# Mutating a minibinder against pseudaminic acid cytidylyltransferase

The target was pseudaminic acid cytidylyltransferase from Pseudomonadota: MKPVAIIPARGGSKRLPRKNILLLDGKSLLARVIDCCQNSELFGEVIVSTEDDEIVEIAKDAGAYVHVRSPSLAQDRSTVVEVCEDVLINSSYDFFCCVYATAAMLTPATLQKSFERFISNPDVNVVMGVSSYNYSPVQALKVDYNGKAEVLLPEYLGVQSQFQPKLRVSNGTFCWGRKESFLKEKTFYSNKLCVFDVPEDEVCDLDTPADYEMLLAKYKNKFS

We started from this 63-residue minibinder: MKVRIFVPAGESPEDFEALLDRYARYFGSDDSPRSRRFRAFLEEVREEYLRRGRARFSMRFDD

Predicted complex (target, then binder):
């Protein structure tokens, strides 16, 4: 059975107004993500879940399935997890990919390769798109409001770099999941979690206007 | 035209009708054959809502 793609796309965003529909070379971020999912040829349906009139029109024009959230689910505090649960609980799909509406640099090939990892590891509940840190947090300090500090990971003080742990962080691209385990665990941070290193040139973790300027620069550098 | 309507368990009649009104405005607002088929689909959703006794359900329109 084919998986379903779920693209949660709220109309509101405090730190970067209307971020899901910002333009990148004349096309909205959301439309680019919809096209990426469709061009991967993996999904039985690509579903955009939203409460926003303009996002409905973008999803309609891009040929995605539109899910208009009910008033009871359209609250500002509704989480990505809650959106995915709502879609999954009434769905016949066994597998899904939650794809973030701002992941506009993501490629169909990366979705295909990450799906292959997901399918080939049946004992894993989630495959999460991740990035390395630019500056490793292995020597991180917890700092209080007075500037007093303690070492977060004391077991790694003095450890040579080749013996330090591999650290990764979720990068706002995608998570593959299984309907049954997701509805039980209600999190992407499953106790059976695997990661997929997303190529750096495909990552766009958009939260501020500065992030958007970096996205524009990244796109120009890659495509001219 | 691709739409999935999800109705949560316990959805009040008032909230349910507000939800369908939004879908009608987005997809069923003109006199085209497709809009007429979509409005007929919304009537099927209403029938299912009444049949379900507030149990959750979903329905798909793909035209």
């Amino acid at each position: 059975m084919k998986p379903v793609a779920i693209i949660p796309a709220r109309g509101g965003s405090k730190r970067l107004p209307r971020k899901n529909i910002l333009l990148l070379d004349g096309k909205s971020l959301l439309a680019r993500v919809i096209d990426c999912c469709q061009n991967s040829e993996l999904f039985g349906e690509v579903i955009v879940s939203t409460e926003d009139d303009e996002i409905v029109e973008i999803a309609k024009d891009a040929g995605a399935y539109v899910h208009v959230r009910s008033p009871s689910l359209a609250q500002d505090r509704s989480t990505v997890v809650e959106v995915c649960e709502d879609v999954l609980i009434n769905s016949s799909y066994d597998f899904f990919c939650c794809v973030y509406a701002t992941a506009a640099m993501l490629t169909p090939a990366t979705l295909q390769k990450s799906f292959e990892r997901f399918i080939s590891n049946p004992d894993v509940n989630v495959v999460m798109g991740v990035s390395s840190y630019n500056y490793s947090p292995v020597q991180a300090l917890k700092v209080d409001y007075n500037g007093k500090a303690e070492v977060l990971l004391p077991e790694y003080l003095g450890v040579q770099s080749q013996f330090q742990p591999k650290l990764r962080v979720s990068n706002g691209t995608f998570c593959w999941g299984r309907k049954e385990s997701f509805l039980k665990e209600k999190t992407f941070y499953s106790n059976k979690l695997c990661v997929f290193d997303v190529p750096e040139d495909e990552v766009c973790d958009l939260d501020t206007p500065a992030d958007y300027e970096m996205l524009l620069a990244k796109y120009k550098n890659k495509f001219s | 035209m691709k739409v999935r309507i999800f109705v949560p368990a316990g959805e009040s009649p008032e909230d349910f009708e507000a939800l369908l009104d939004r879908y009608a405005r987005y997809f069923g607002s003109d006199d085209s054959p497709r809009s007429r088929r979509f409005r007929a689909f919304l009537e099927e959703v209403r029938e299912e809502y009444l049949r379900r006794g507030r149990a959750r359900f979903s329905m798909r329109f793909d035209d």

The site centered on the target's strand from Tyr65 to Arg69. Around it lay Glu45 and Ile47 on another strand, Asp53, Val56, Lys60 and Val87 on helices, and Asn90 in a loop. The binder's first strand paired with target Val66, and its first helix lay over Val56 and Val68.

All the structures and binding outcomes here were computed, and none was measured. Each candidate was built on, and compared with, the best design so far, which we'll call the template.

## L19P and Y23Q

We began in the binder's first helix, where Leu19 rested on target Val68 and Ser70, and Tyr23 touched Val68 and hydrogen-bonded to its backbone. Set against the template, the L19P/Y23Q candidate was predicted to bind far worse. It had no reliable docked position. Proline may have disrupted the helix, and glutamine may have covered Val68 poorly.

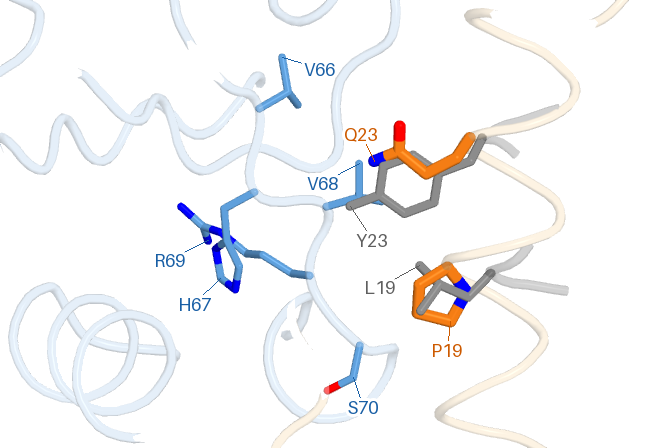
L19P and Y23Q near target Val68 and Ser70, with old side chains gray, new ones orange and target residues blue. The close-ups each come from a single predicted structure, whose polar contacts are dashed; some don't hold up in repeat predictions, and the text doesn't count them.

## K2N and F57Q

Binder Lys2 lay against target Tyr65 and paired backbones with Val66, while Phe57 only grazed Asn90. With K2N and F57Q in place, the binder was predicted to hold more loosely. Its placement was uncertain. Asparagine might suit the pairing strand poorly, or Phe57 might have supported the fold.

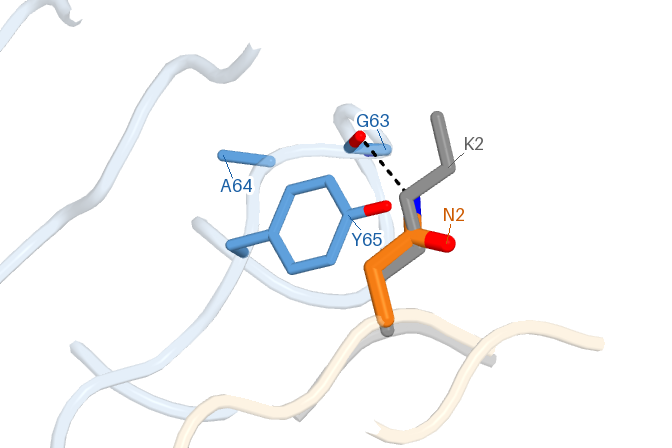
K2N beside target Gly63, Ala64 and Tyr65.

## K2Q and L19N

These mutations replaced binder Lys2, on target Tyr65, and Leu19, on Val68 and Ser70. We expected much weaker binding than the template's, and the model settled on no arrangement. Putting polar asparagine against hydrophobic Val68 was one plausible cost.

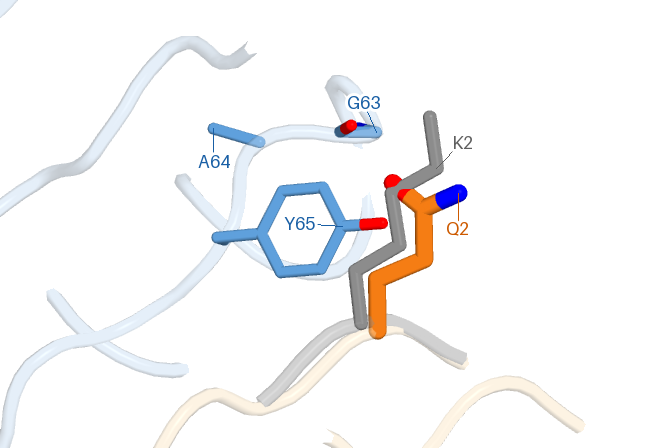
K2Q near target Ala64 and Tyr65.

## R4Q and Y26I

Binder Arg4 formed a salt bridge with target Glu45 and lay across Ile47 and Tyr65. Tyr26 hydrogen-bonded to Asp53 and covered Val56 and Val68. The R4Q/Y26I candidate showed sharply reduced predicted binding, with no dependable pose. Removing both a charge pair and a broad ring probably stripped away too much.

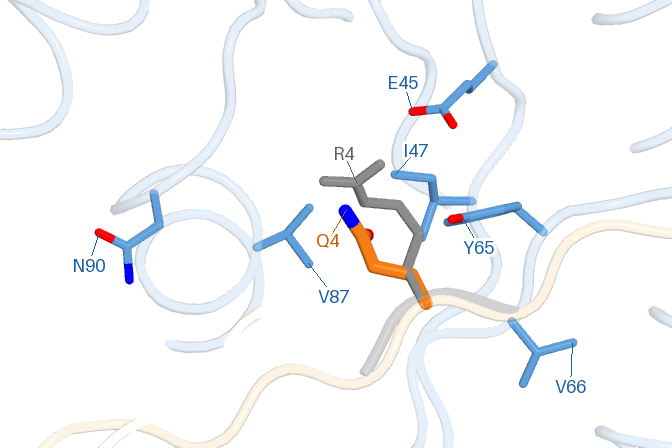
R4Q among target Glu45, Ile47 and Tyr65.

## Y26F and S58I

Here binder Tyr26 lost just its hydroxyl, a partner for target Asp53, and Ser58, which brushed Asn90, became isoleucine. When the pair was modeled, the complex was destabilized and its geometry unresolved. The hydroxyl may have mattered, though S58I could equally have been responsible.

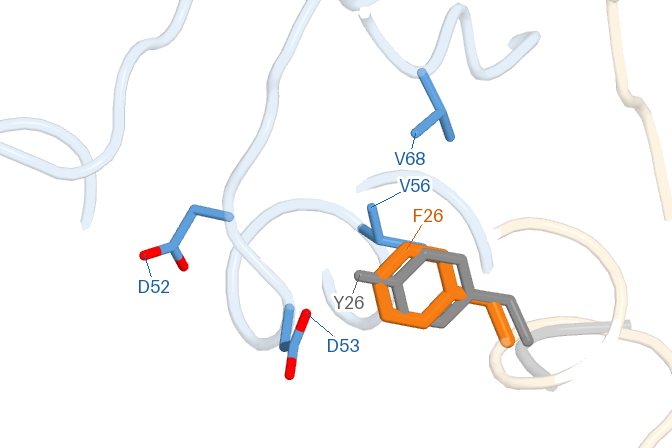
Y26F near target Asp53, Val56 and Val68.

## R4Y and F6P

On the binder's first strand, Arg4 bridged to target Glu45, and Phe6 sat on His67 and Val87. Compared with the template, the R4Y/F6P candidate's predicted binding was superior, and it became the new template.

Tyr4 gave up the salt bridge but kept Ile47, Tyr65 and the Val66 pairing. It also reached His67 and Val87, hydrogen-bonding to the latter's backbone. Pro6 touched His67 and Asn90. Elsewhere, binder Tyr26 gained a hydrogen bond to the Glu51 backbone, while Pro8 and Leu19 lost their packing on the target. Perhaps the smaller proline made room for tyrosine's ring, but neither mutation was tested alone.

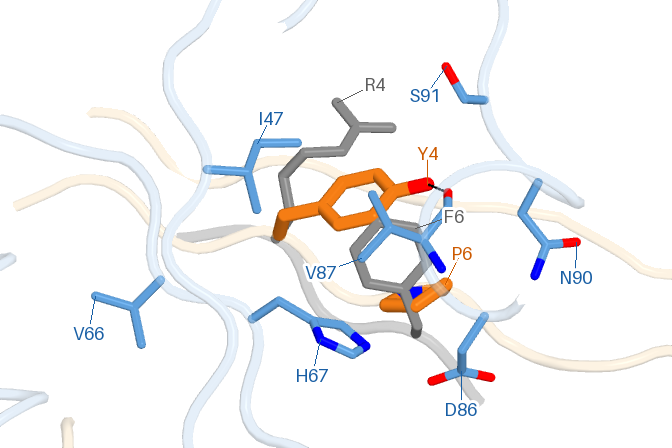
R4Y and F6P near target Ile47, His67, Val87 and Asn90.

## R22V and R56N

Binder Arg22 leaned on target Val68, and Arg56 on Ile89 and Asn90. Carrying R22V and R56N, the binder was predicted to grip far more loosely. Val22 still touched Val68, and Asn56 kept only Asn90. Those modest changes explained little, though valine's poor fit in helices may have contributed.

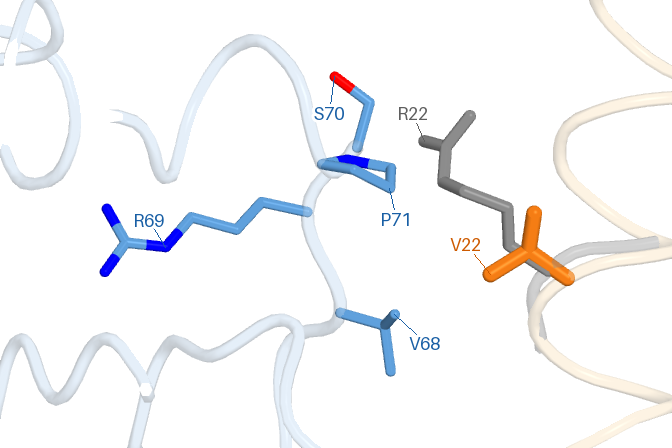
R22V near target Val68 and Ser70.

## Y4S and F57N

Binder Tyr4 spanned target Ile47, Tyr65, His67 and Val87, whereas Phe57 hardly met Asn90. For Y4S with F57N, we expected binding far below the template's. No convincing complex emerged, probably because serine could not fill the ring's space.

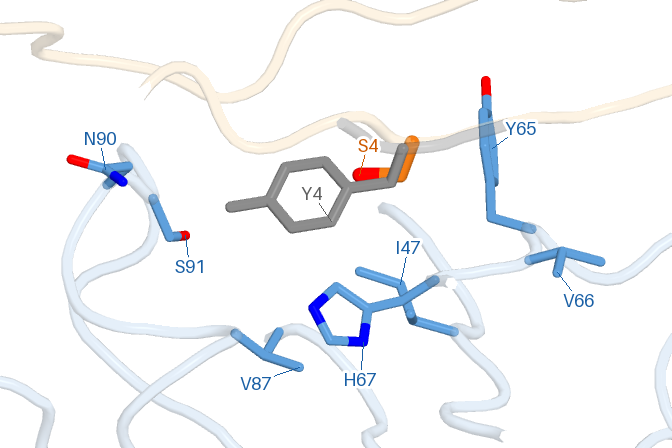
Y4S among target Ile47, Tyr65, His67 and Val87.

## E11M and D21R

Neither Glu11, in a binder loop, nor Asp21, in the first helix, touched the target consistently. The E11M/D21R candidate showed improved predicted binding and was carried forward. The new residues made no lasting contact either, so the interface offered no explanation. Shedding negative charge might have helped near an acidic site.

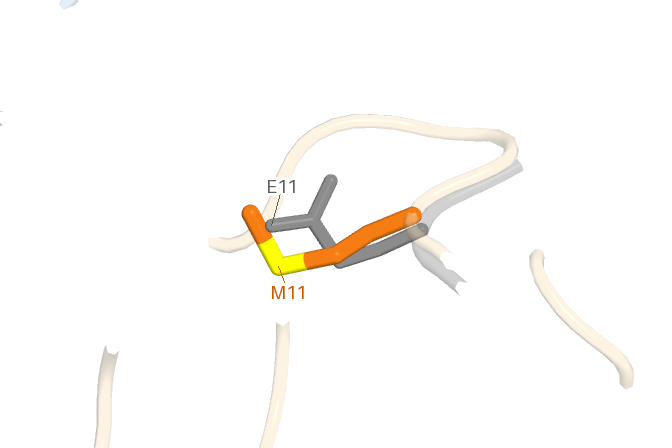
E11M, with no target residue close enough to draw.

## V7I and Y23M

Binder Val7 skimmed target Asn90, and Tyr23 lay on Val68, bonded to its backbone. Modeling V7I with Y23M greatly destabilized the complex and left the pose in doubt. Methionine, like glutamine earlier, lacked tyrosine's ring and hydroxyl, which suggested that this position needed them.

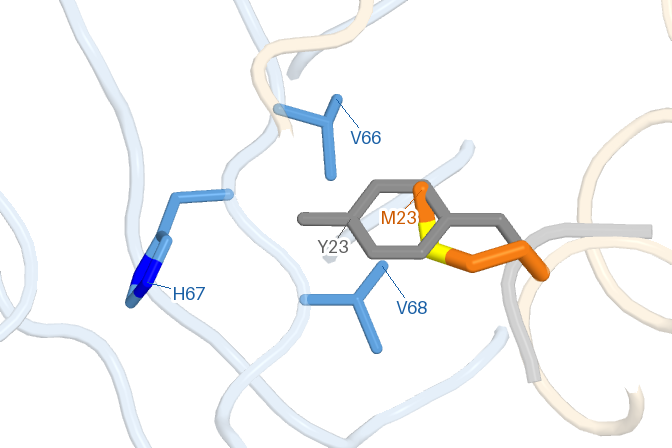
Y23M beside target Val66, His67 and Val68.

## Y4S and P8Q

Serine again replaced binder Tyr4, which reached from target Ile47 to Val87, while glutamine replaced Pro8, at the fringe of Asn90. Against the template, predicted binding was far inferior, with no trustworthy placement. Y4S had now fared badly with different companions, making it the likely cause.

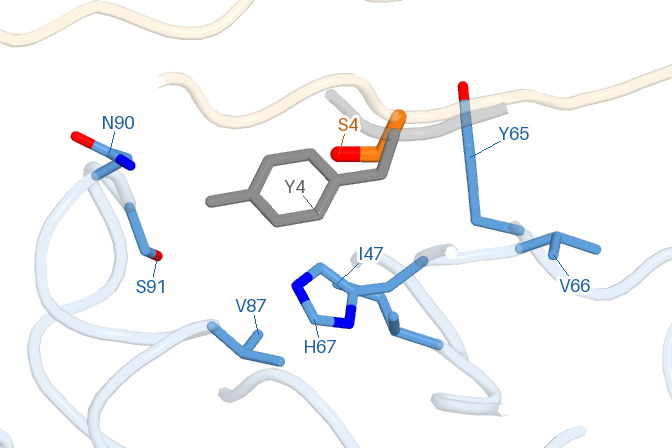
Y4S near target Ile47, His67 and Val87.

## M1K and R60K

Binder Met1 rested on target Lys60, and binder Arg60 lay on Tyr65 and formed a salt bridge with Glu45. With lysine at both positions, the modeled binder held much less tightly and docked ambiguously. Its Lys1 may have repelled the target's lysine, or R60K may have sacrificed the flat guanidinium group that suited Glu45 and Tyr65.

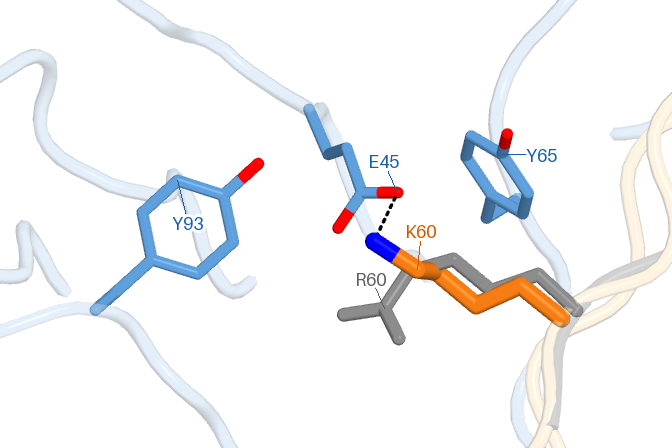
R60K near target Glu45, Tyr65 and Tyr93.

## D15E and R56G

Binder Asp15 had no steady target contact. Arg56, in a loop, pressed on target Asn90 and hydrogen-bonded to the Ile89 backbone. For D15E with R56G, we expected far stronger binding, and this candidate took over as template.

Glu15 also stayed clear of the target, and Gly56 scarcely reached Asn90. Binder Pro6 lost its packing on Asn90, and Tyr26 its hydrogen bond to Asp53, so the contacts did not explain the gain. Glycine may have eased the loop's fit, or glutamate may have steadied the helix.

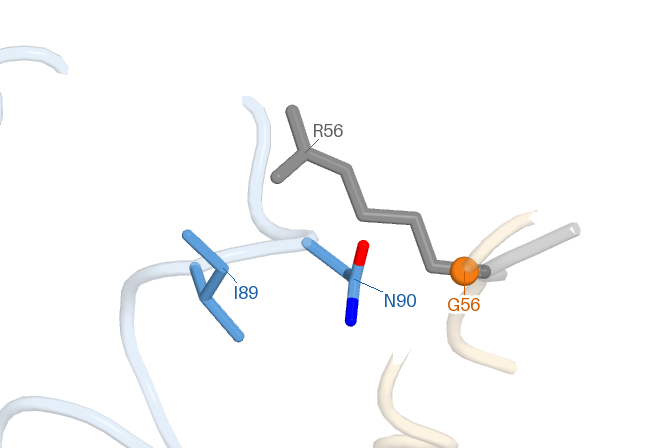
R56G beside target Ile89 and Asn90.

## P8S and F61W

Binder Pro8 and Phe61 made only glancing contact, with target Asn90 and Tyr65 respectively. The P8S/F61W candidate showed reduced predicted binding. Ser8 grazed Asp86 and Asn90, and Trp61 remained marginal, so the cause may have lain within the binder's fold.

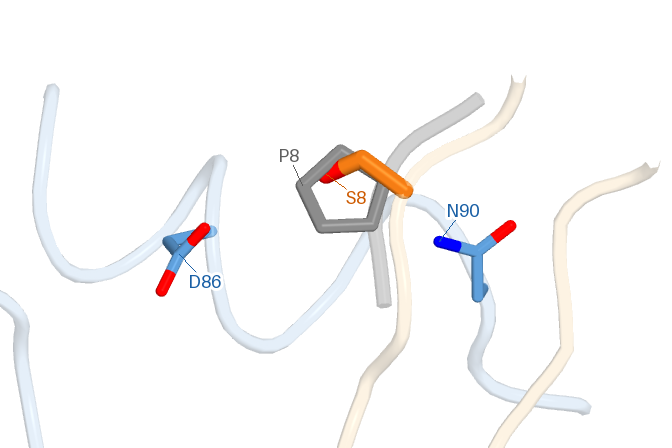
P8S near target Asp86 and Asn90.

## Y4W and R25K

Binder Tyr4 hydrogen-bonded to the target's Val87 backbone, and Arg25 formed a salt bridge with Asp53. When Y4W and R25K were modeled, the complex was strongly destabilized. Lys25 kept the bridge. Trp4 reached farther, to Ser91 and Tyr93, but lost the Val87 hydrogen bond. Extra bulk apparently could not replace a well-placed hydroxyl.

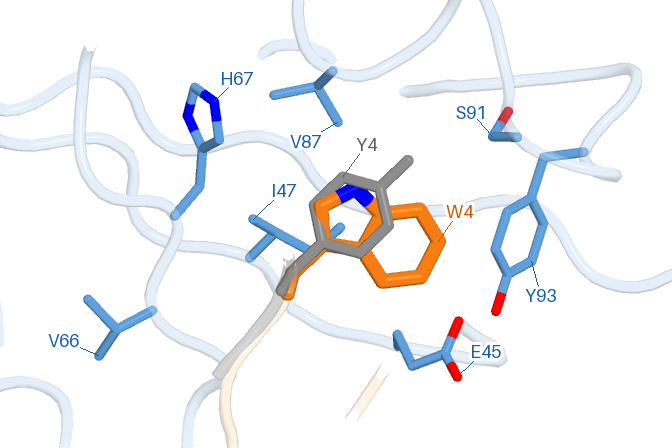
Y4W among target Ile47, Val87, Ser91 and Tyr93.

## P8R and R25K

Lysine again replaced binder Arg25, the partner of target Asp53, and arginine replaced Pro8, which brushed Asn90. Predicted binding was about equal to the template's, and the template stayed. Arg8 remained peripheral, and Lys25 now barely reached Asp53. That bridge therefore seemed dispensable, pointing to Y4W as the previous candidate's problem.

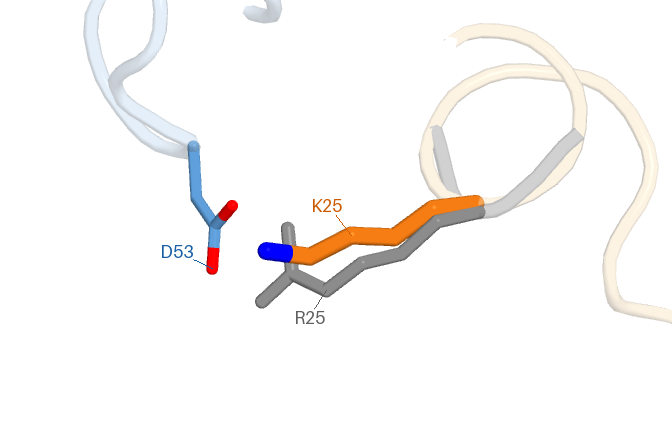
R25K beside target Asp53.

## P6I and P8A

Binder Pro6 sat on target His67, with Pro8 just within reach of Asn90. Given P6I and P8A, the binder was predicted to attach more weakly. Ala8 lost touch, while Ile6 added Asp86 and Val87, and hydrogen bonds appeared elsewhere. However, binder Tyr4 lost His67 and its bond to the Val87 backbone, suggesting that isoleucine crowded it.

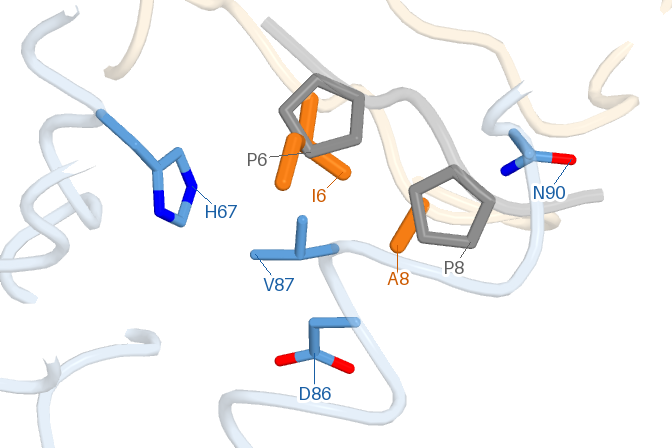
P6I and P8A near target His67, Asp86, Val87 and Asn90.

## K2M and G56L

Binder Lys2 lay along target Tyr65, and Gly56 barely met Asn90. For K2M with G56L, we expected much weaker binding. Met2 kept the strand pairing and added Gly63 and Ala64. Leu56 settled on Asn90, while binder Ser58 lost its packing there. A side chain at position 56 may have obstructed that fit, although K2M could have contributed.

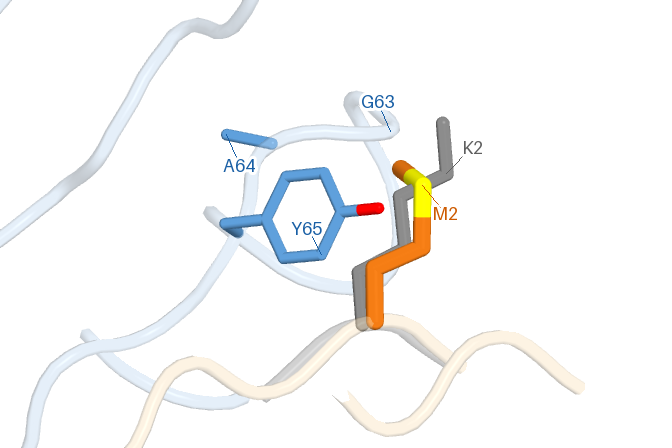
K2M beside target Gly63, Ala64 and Tyr65.

## The final design

The best design came from the D15E/R56G candidate and also carried R4Y, F6P, E11M and D21R: MKVYIPVPAGMSPEEFEALLRRYARYFGSDDSPRSRRFRAFLEEVREEYLRRGRAGFSMRFDD

It was predicted to bind far better than the starting design, with a confidently modeled interface.

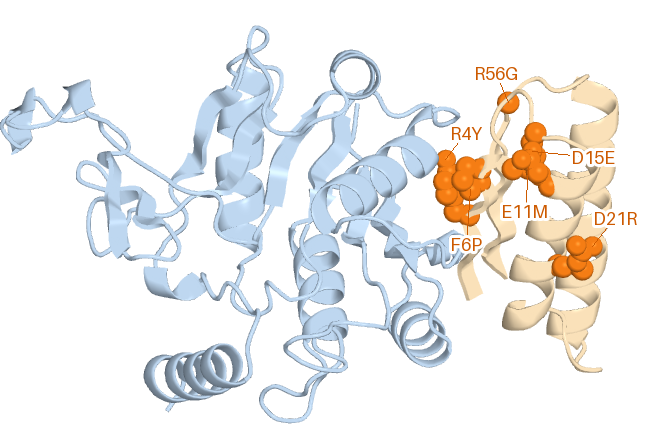
The final complex, with the target pale blue, the binder pale orange and mutated side chains as orange spheres.

## What this target wants

Mutations came in pairs, so single-position lessons remained inferences. The predictions favored a binder strand paired with target Val66 through positions 2 and 4. Tyrosine suited position 4, covering Ile47, Tyr65, His67 and Val87 and bonding to the Val87 backbone, with compact proline nearby at 6.

On the binder's helix, they favored Tyr23 and Tyr26, whose rings covered target Val68 and whose hydroxyls could reach backbone groups. Phe27, never varied, lay over Val56 and Val66. Binder Arg60 supplied the charge for Glu45, and Gly56 seemed to leave room for positions 57 and 58 to hydrogen-bond with Asn90.

The predictions argued against serine or tryptophan at binder position 4, isoleucine at 6, bulk at 56, and replacing the helix tyrosines. Above all, they favored well-fitted rings and backbone hydrogen bonds over simply touching more of the target.